The target here is a DUF6891 domain-containing protein from Mycolicibacterium, a member of a family named only for a domain of unknown function. The sequence may cover just one domain of it. The target: MMSLPETLRSSLSEYVRPYLAAGFWDLDDVTCWAFDHAEGLEEHRDEVTALVRAMWQDRLVEQARWPDTGDYDRLQSVFEQLESESIVARMCFSCCGTCAYHDIASEATWVADGGIREIGYVYFHQQDAYELGYPEPTVYLGFGSFNPHPALPEAIRSAATAGDEAAMDEALAQTDVLVGTRVVEIATGHGLSVTWSGSAVERIEVRLPQWRKPLPQ

The site is a mixed surface. Loops supply much of it, including Y101, H102, D103, W110 to I116, F146, N147 and the stretch from S199 to E202. Helices add I104 to E107 and D169 to D176, and strands add Y121 and F143 to S145. So there are aromatic and greasy patches (Y101, W110, F146, V201) with acidic residues scattered among them (D103, D113, D176, E202).

The binder is a 70-residue minibinder, and the starting design was: MTEEEKAQRKLNQRRFLALERAIHRELFKHGGPNEIVLENAADKARELDVPAEEAAEVAQEIIDRWEASQ

Folding the sequences together gives this model.
């Protein structure tokens, strides 16, 4: 009976817009999450659902006019190249950074005796993906290592694989830096603007001013 | 996040990876989940200073994926 207050309708639209701009979530997800914006939206279910659907349709019209997928294509190419170099690469992975480091190992290829095929990993999480809808679209890449990098000195790699825990920790610490360095090299080679401190505990900033990822259908 | 919180997150990532490797190793060794796998996973979690509840959740997730893949 009562219509959605105009101020709440406006703030809801601003809350939903980044989910659509990022392009990772389907209509059902976006509609469901719209109700997380504020208390009492359930009392306006039909109007909230209609608003989200209208915004979704407007975005489909907008994306039909895009000449290409811009920086989404570039980042996708970066991630494909990293995968070809035995680095697990995932976009919009896990809900946050805490969950992502726990979950990323499940994306690895586990082999006999607890082995992992890949050297390392790189990702940005769902919270980062949402910020692609902000005026200056940017993601922050988390990364790390699963195994000592083959480019490390043989002495370090041999000690680590022989079960010396301190040597393994050091090998992984050095591999973290090598993975981050390779991510920066590949992303830069694909024309992306990248900023990183060189520290394994700092994420890699990638600016994506032409983020044009099609909505899933 | 502070510099200290970032460093702690990295340390936690390594603890969990070590736990996950141990669980996978036990599963491969024993051909699937059993009481010995669970006991050894719990022992490794204590060694790594991973809280018991979190370790149990990780172990169950890995076991579930193992069983789904059989």
């Amino acid at each position: 009976m009562m219509s959605l207050p105009e101020t709440l309708r406006s703030s809801l639209s601003e809350y939903v817009r980044p989910y659509l701009a990022a392009g990772f979530w389907d209509l059902d997800d976006v509609t469901c999450w719209a109700f997380d914006h504020a208390e009492g939206l359930e009392e306006h279910r039909d109007e909230v659902t209609a608003l989200v659907r209208a915004m979704w349709q407007d975005r489909l019209v907008e994306q039909a006019r895009w000449p290409d997928t811009g920086d989404y294509d570039r980042l996708q190419s970066v991630f494909e190249q990293l995968e070809s170099e035995s680095i697990v690469a995932r976009m919009c992975f896990s809900c946050c950074g805490t969950c992502a480091y726990h979950d990323i190992a499940s994306e690895a290829t586990w082999v006999a005796d607890g082995g992992i095929r890949e050297i390392g990993y790189v990702y940005f999480h769902q919270q980062d993906a949402y910020e692609l809808g902000y005026p200056e679209p940017t993601v922050y890449l988390g990364f790390g290592s699963f195994n000592p990098h083959p480019a490390l000195p043989e002495a370090i790699r041999s000690a680590a694989t022989a079960g010396d825990e301190a040597a393994m920790d050091e090998a992984l610490a050095q591999t973290d830096v090598l993975v981050g360095t390779r991510v920066v090299e590949i992303a830069t080679g694909h024309g992306l603007s990248v900023t990183w401190s060189g520290s394994a505990v700092e994420r890699i900033e990638v600016r994506l001013p032409q983020w044009r990822k099609p909505l899933p259908q | 996040m502070t510099e200290e919180e970032k460093a702690q997150r990295k340390l936690n990532q390594r603890r969990f990876l070590a736990l996950e490797r141990a669980i996978h190793r036990e599963l491969f060794k024993h051909g699937g989940p059993n009481e010995i796998v669970l006991e050894n996973a719990a022992d490794k979690a204590r060694e790594l200073d991973v809280p018991a509840e979190e370790a149990a959740e990780v172990a169950q997730e890995i076991i579930d994926r193992w069983e789904a893949s059989q």

Its first helix does most of the work. K6, K10, Q13, R14, L17, R21, H24 and F28 all touch the target from there, while helix 3 adds a little through R65. The structures are modelled, and every effect on binding below comes from a computed interface score, not an experiment. Each round was built on the running best, meaning the best design up to that point.

Round 1 was Q13F. This mutation in helix 1 of the binder, when compared with the starting design, was predicted to produce tighter binding. Q13 had lain against the target's Y101 and hydrogen-bonded to Y121. F13 gave up that hydrogen bond but packed against Y101, I104, Y121 and F146, and the binder's L17 picked up W110 as well. A likely reason is that an aromatic ring suits this largely nonpolar patch better than an amide does. Q13F was carried forward.

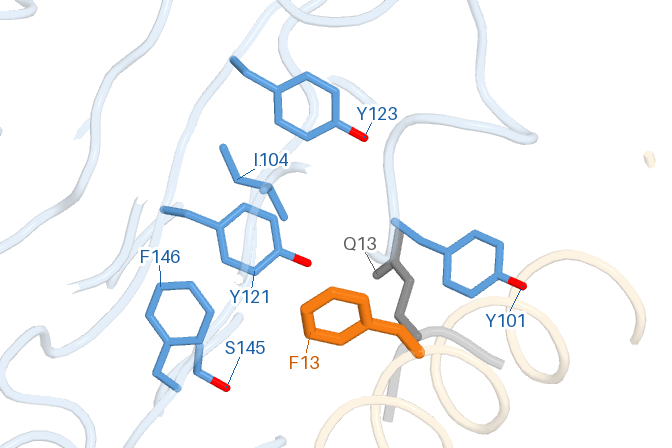
Q13F in close-up, with the old side chain in gray, the new one in orange and target residues including Y101, I104, Y121 and F146 in blue. These views use one predicted model apiece and draw its polar contacts as dashes; some don't hold up in repeat predictions, and the text doesn't count them.

Round 2 was F13Q/A18V/E20Q. This variant, modelled in complex with the target, was seemingly about the same as the running best as a binder, so the running best stayed put. Q13 went back to touching Y101 and hydrogen-bonding to Y121, losing I104 and F146. Position 18 had no steady contact before or after, and Q20 still lay against W110 as E20 had. Elsewhere, the binder's R65 formed a salt bridge with E107, which may have offset the smaller contact at 13. With three mutations together, that can't be separated out, and it leaves some doubt about how much F13 is worth.

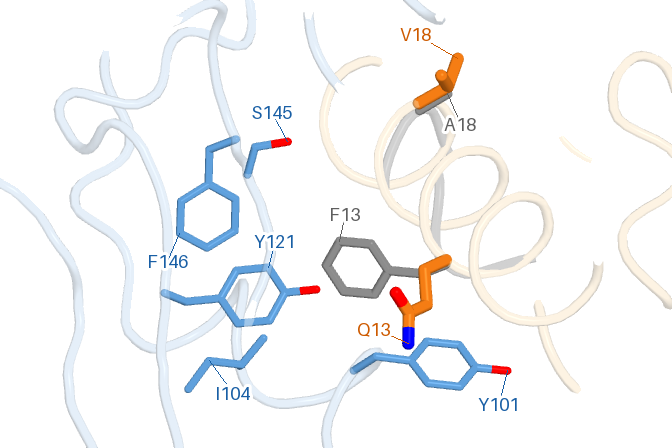
F13Q/A18V in close-up, with target residues Y101, I104, Y121, S145 and F146.

Round 3 was F16W/L17A/E61D. Logged against the running best, its predicted affinity for the target worsened by a large margin. Before the change, F16 had no steady contact, L17 packed against W110 and F146, and E61 in helix 3 hydrogen-bonded to H102 while sitting uncomfortably near the like-charged D103. The model didn't settle on a trustworthy placement for the variant, so there are no new contacts to compare. Trimming leucine to alanine probably cost greasy contact, but this round can't isolate it.

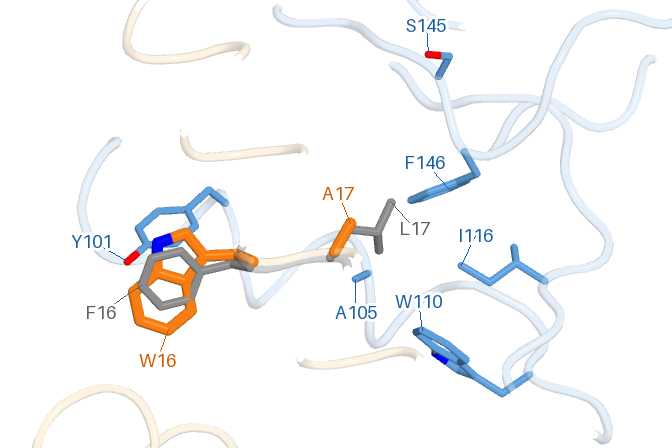
L17A/F16W laid onto the earlier design's pose, with target residues including Y101, W110, I116 and F146.

Round 4 was F16L. In comparison to the running best, the binder carrying it showed a predicted loss of affinity for the target. Neither F16 nor L16 held a steady target contact. Several binder residues even gained something at H102: E20 a hydrogen bond, V58 and E61 packing. The listed contacts don't explain the drop.

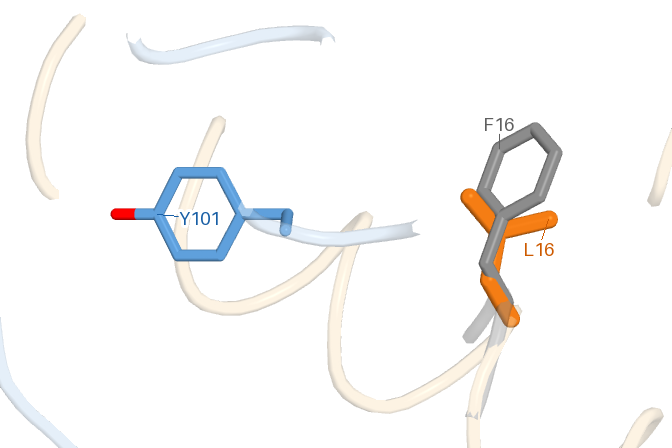
F16L in close-up, with target residue Y101.

Round 5 was L17P. This mutation in the binder, when compared with the running best, was predicted to produce far looser binding. L17 had packed against W110 and F146 from the middle of helix 1. No reliable placement came out for P17. Proline fits poorly inside a helix, so the helix itself may have suffered, not just the contact.

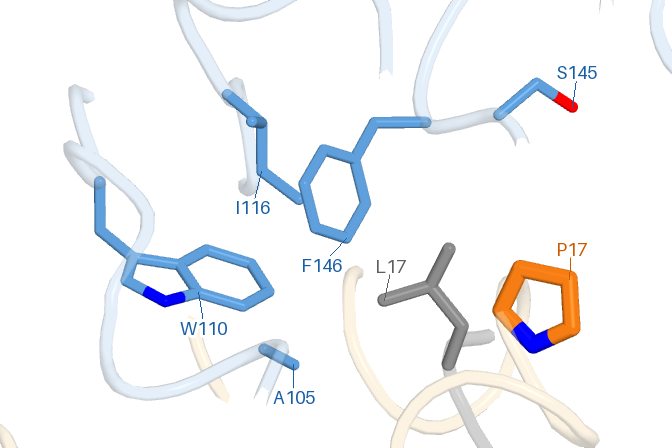
L17P laid onto the earlier design's pose, with target residues A105, W110, I116, S145 and F146.

Round 6 was E3M/R14M/E61Q. The variant, modelled in complex with the target, was seemingly a weaker binder than the running best. M3 swapped a like-charge clash with E202 for packing on V201 and E202. R14, however, had packed on L172 and bridged D176, and M14 kept only a faint touch on L172. Q61 lost the hydrogen bond to H102. H24 gained a hydrogen bond to W110 and R65 a salt bridge with E107, while R21 lost its hydrogen bond to N147. Losing the positive charge opposite D176 is a plausible cause, though the three mutations can't be told apart.

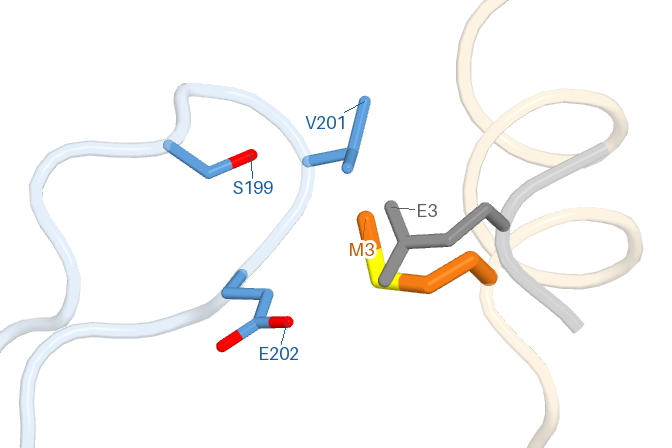
E3M in close-up, with target residues S199, V201 and E202.

Round 7 was K10A/E20A/E54D. Logged against the running best, its predicted affinity for the target worsened greatly. K10's side chain had hydrogen-bonded to the backbone of F143 and A200 and bridged D176; A10 held nothing steadily. A20 still lay against W110, and position 54 in helix 3 had no steady contact either way. The contacts point to the missing lysine, since alanine has neither charge nor polar reach, but the mutations came as a set.

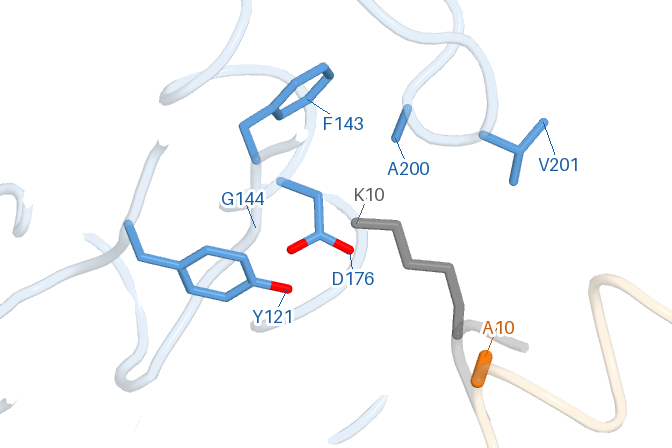
K10A in close-up, with target residues including F143, D176, A200 and V201.

Round 8 was E20L/F28L/E61D. In comparison to the running best, the binder carrying these showed a large predicted loss of affinity for the target. E20 had packed on W110, F28 on V111 and A112 near the far end of helix 1, and E61 had hydrogen-bonded to H102. The model gave no dependable placement for the new side chains. Swapping a ring for a smaller leucine at 28 may have hurt, but nothing here singles it out.

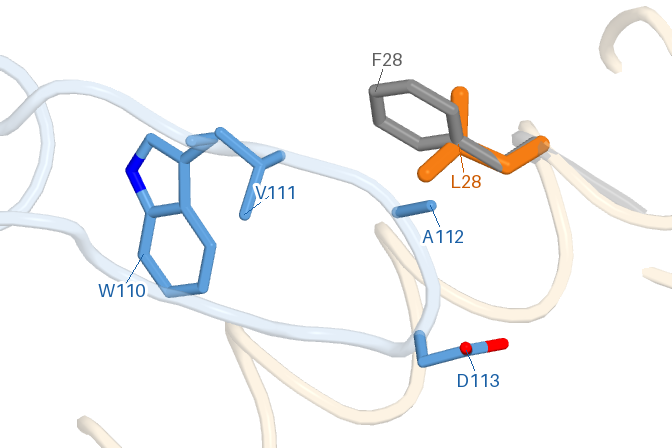
F28L laid onto the earlier design's pose, with target residues W110, V111, A112 and D113.

Round 9 was L17F. This mutation in the binder, when compared with the running best, was predicted to produce far looser binding. L17 had packed on W110 and F146, and the model couldn't place F17 with any confidence. Phenylalanine is just as greasy but bulkier, so the space around position 17 may not tolerate the extra size.

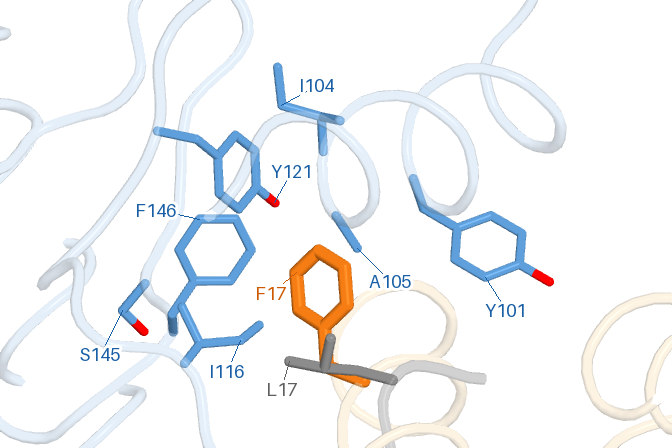
L17F in close-up, with target residues including Y101, I104, I116, Y121 and F146.

Round 10 was R14K. The variant, modelled in complex with the target, was seemingly a weaker binder than the running best. R14 had packed on L172 and bridged D176. K14 bridged D169 instead and lost L172. R65 gained a salt bridge with E107, but R21 lost its hydrogen bond to N147. Since the charge was kept, the loss probably reflects arginine's larger side chain covering more of this spot.

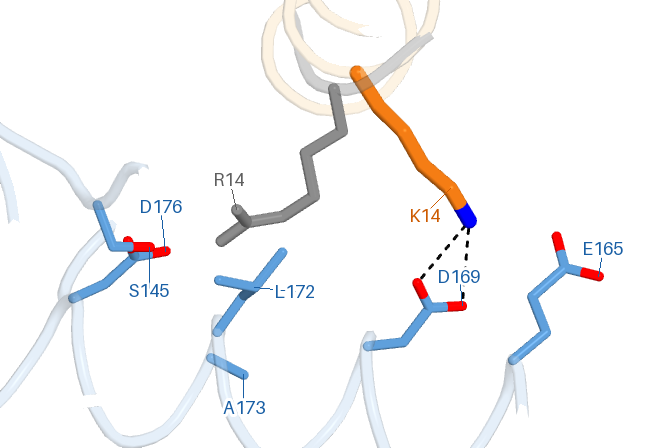
R14K in close-up, with target residues including D169, L172, A173 and D176.

Round 11 was F13M/L17M/E61D. Logged against the running best, its predicted affinity for the target worsened by a large margin. F13 had covered Y101, I104, Y121 and F146, L17 had packed on W110 and F146, and E61 had hydrogen-bonded to H102. None of the replacements got a placement worth reading. Methionine is greasy too, so polarity at 13 and 17 isn't the obvious culprit, and the contacts leave the cause open.

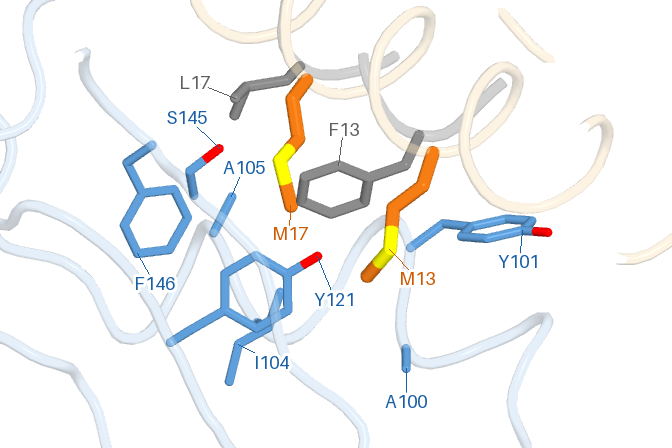
F13M/L17M in close-up, with target residues including Y101, I104, Y121 and F146.

Round 12 was R14L. In comparison to the running best, the binder carrying it showed a large predicted loss of affinity for the target. R14's packing on L172 and salt bridge with D176 both vanished, leaving L14 with no steady contact. K10 also lost its hydrogen bond to the F143 backbone, and R21 lost G114 and N147. The likely reason is charge: leucine can't answer D176, and this single mutation was predicted to cost more than R14K did.

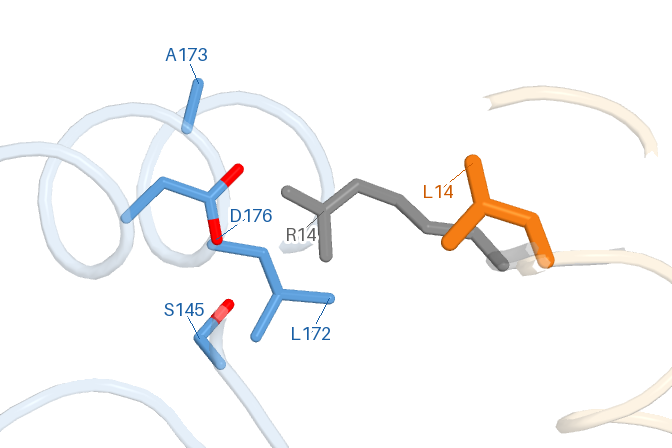
R14L in close-up, with target residues S145, L172, A173 and D176.

Round 13 was K6V. This mutation in the binder, when compared with the running best, was predicted to produce roughly equivalent binding, so it wasn't carried forward. K6 had packed on V201 and E202 and bridged E202. V6 kept only V201. Perhaps the greasy match with V201 made up for the lost charge pair.

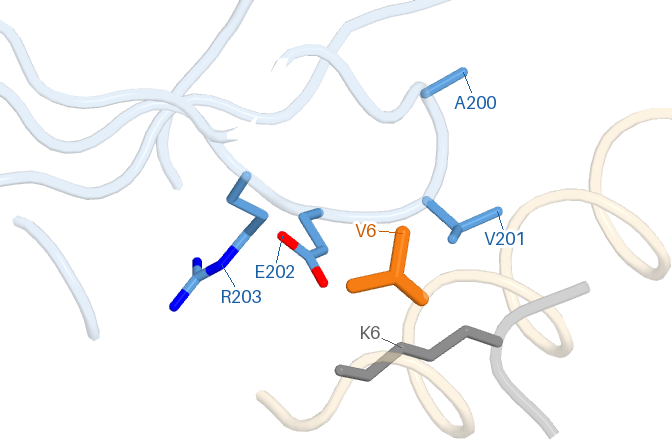
K6V in close-up, with target residues A200, V201, E202 and R203.

Round 14 was A7I/F13M/R14K. The variant, modelled in complex with the target, was seemingly a weaker binder than the running best. Position 7 only grazed V201 before and after. M13 kept Y101 and Y121 but dropped I104 and F146, and K14 kept the bridge to D176 but lost L172. L17 lost W110, and R21 lost G114 and N147. R14K alone was also predicted to be worse, so it may account for part of this.

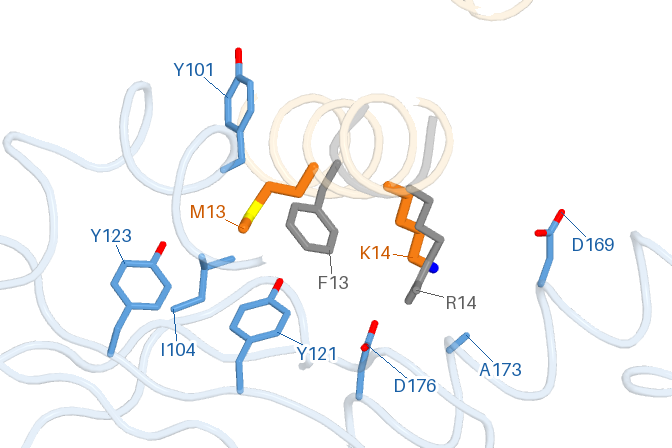
F13M/R14K in close-up, with target residues including Y101, I104, Y121 and D176.

Round 15 was L17E. Logged against the running best, its predicted affinity for the target worsened greatly. L17 had packed on W110 and F146, and E17 had no trustworthy placement. A charged side chain is a poor match for two aromatic neighbors, which probably explains it.

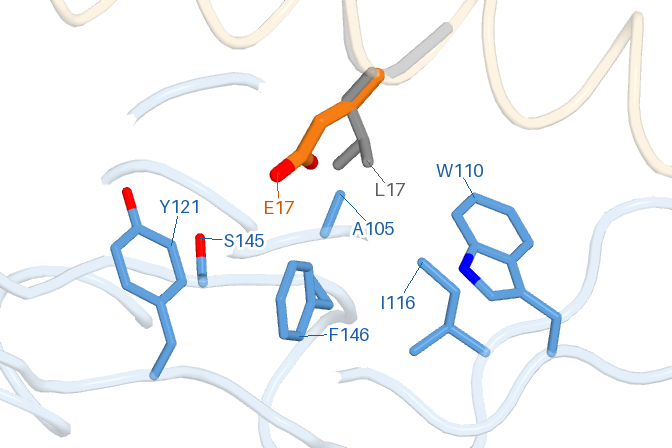
L17E laid onto the earlier design's pose, with target residues including W110, I116, Y121 and F146.

Round 16 was A7L/R21A/E54D. In comparison to the running best, the binder carrying these showed a large predicted loss of affinity for the target. R21 had packed on W110, G114 and I116, and its side chain had hydrogen-bonded to N147 and to the backbone of G114 and F146. A21 merely grazed W110 and G114. Positions 7 and 54 hardly changed, though K6 lost its packing on E202. Removing arginine's many contacts is the likeliest cause, but not an isolated one.

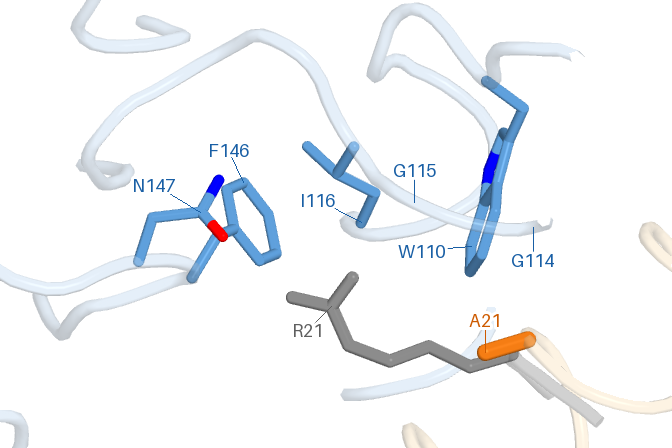
R21A in close-up, with target residues W110, G114, G115, I116, F146 and N147.

Round 17 was K10Q. This mutation in the binder, when compared with the running best, was predicted to produce looser binding. Q10 kept a hydrogen bond to D176 and packed on V201, but lost the salt bridge and the hydrogen bonds to the backbone of F143 and A200. Glutamine is polar but uncharged, which probably makes it a weaker partner for D176.

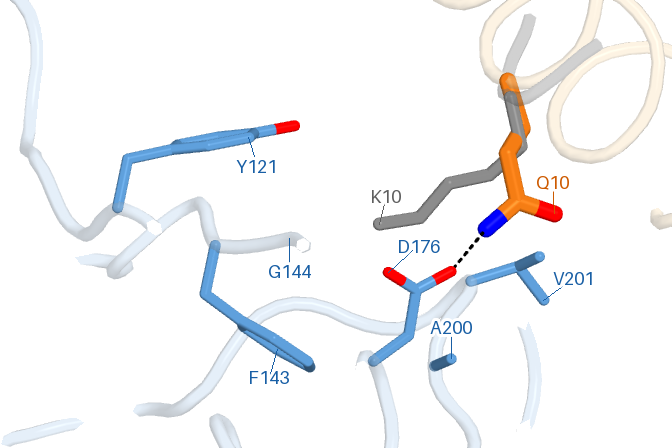
K10Q in close-up, with target residues including F143, D176, A200 and V201.

Round 18 was E3R/E20K/E57Y. The variant, modelled in complex with the target, was seemingly a stronger binder than the running best. E3 had sat near the like-charged E202; R3 bridged it and hydrogen-bonded to S199. K20 kept E20's packing on W110 and added a salt bridge with D103. In helix 3, Y57 packed on Y101, where E57 had touched nothing steadily. Reversing charge opposite acidic residues probably helped, but the three shares are unknown. All three mutations were carried forward alongside Q13F.

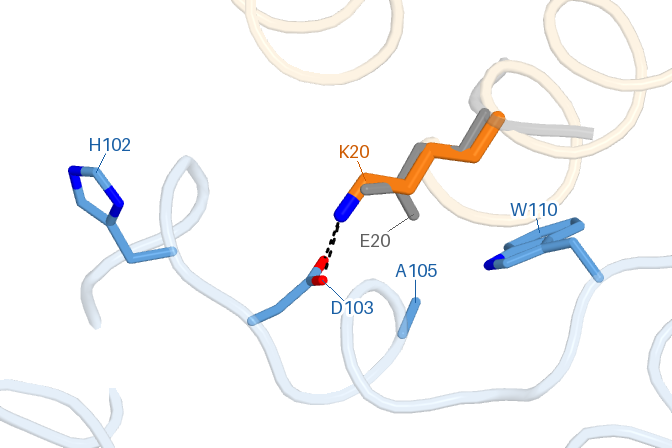
E20K in close-up, with target residues H102, D103, A105 and W110.

That makes the round 18 design the overall best, with Q13F/E3R/E20K/E57Y relative to the start and a much stronger predicted affinity. The final sequence: MTREEKAQRKLNFRRFLALKRAIHRELFKHGGPNEIVLENAADKARELDVPAEEAAYVAQEIIDRWEASQ

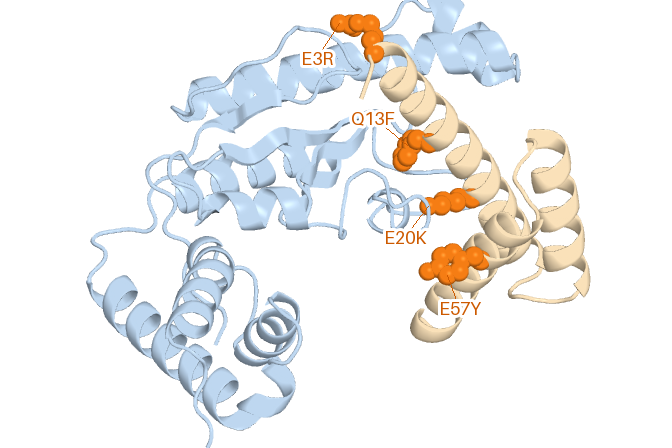
The whole final complex, with the target in pale blue, the binder in pale orange and the side chains that differ from the start as orange spheres.

So what does this target want from a binder? The predictions favor a helix with a greasy center and positive charges around it. Position 17 is the strictest: leucine sits against W110 and F146, and proline, phenylalanine and glutamate were each predicted to be far worse on their own. Alanine and methionine also fared badly, though only in combinations.

Position 14 favors arginine, which reaches both L172 and D176. Lysine alone was predicted to be worse and leucine far worse. Position 10 favors lysine for D176 and the nearby backbone, with glutamine a step down. R21 looks important for the W110 to N147 region, but it was only tested alongside other mutations.

Position 13 takes a phenylalanine well, yet the tie in round 2 means glutamine isn't ruled out. Position 6 is forgiving, since valine came out level with lysine. Keep F16 too, even though its contacts don't say why leucine was worse.

At positions 3 and 20, basic residues facing E202 and D103 look favorable, as does an aromatic at 57 against Y101, but those three were only predicted to help as a group. The main things to avoid are acidic side chains facing the target's acidic residues, and any change at all to L17.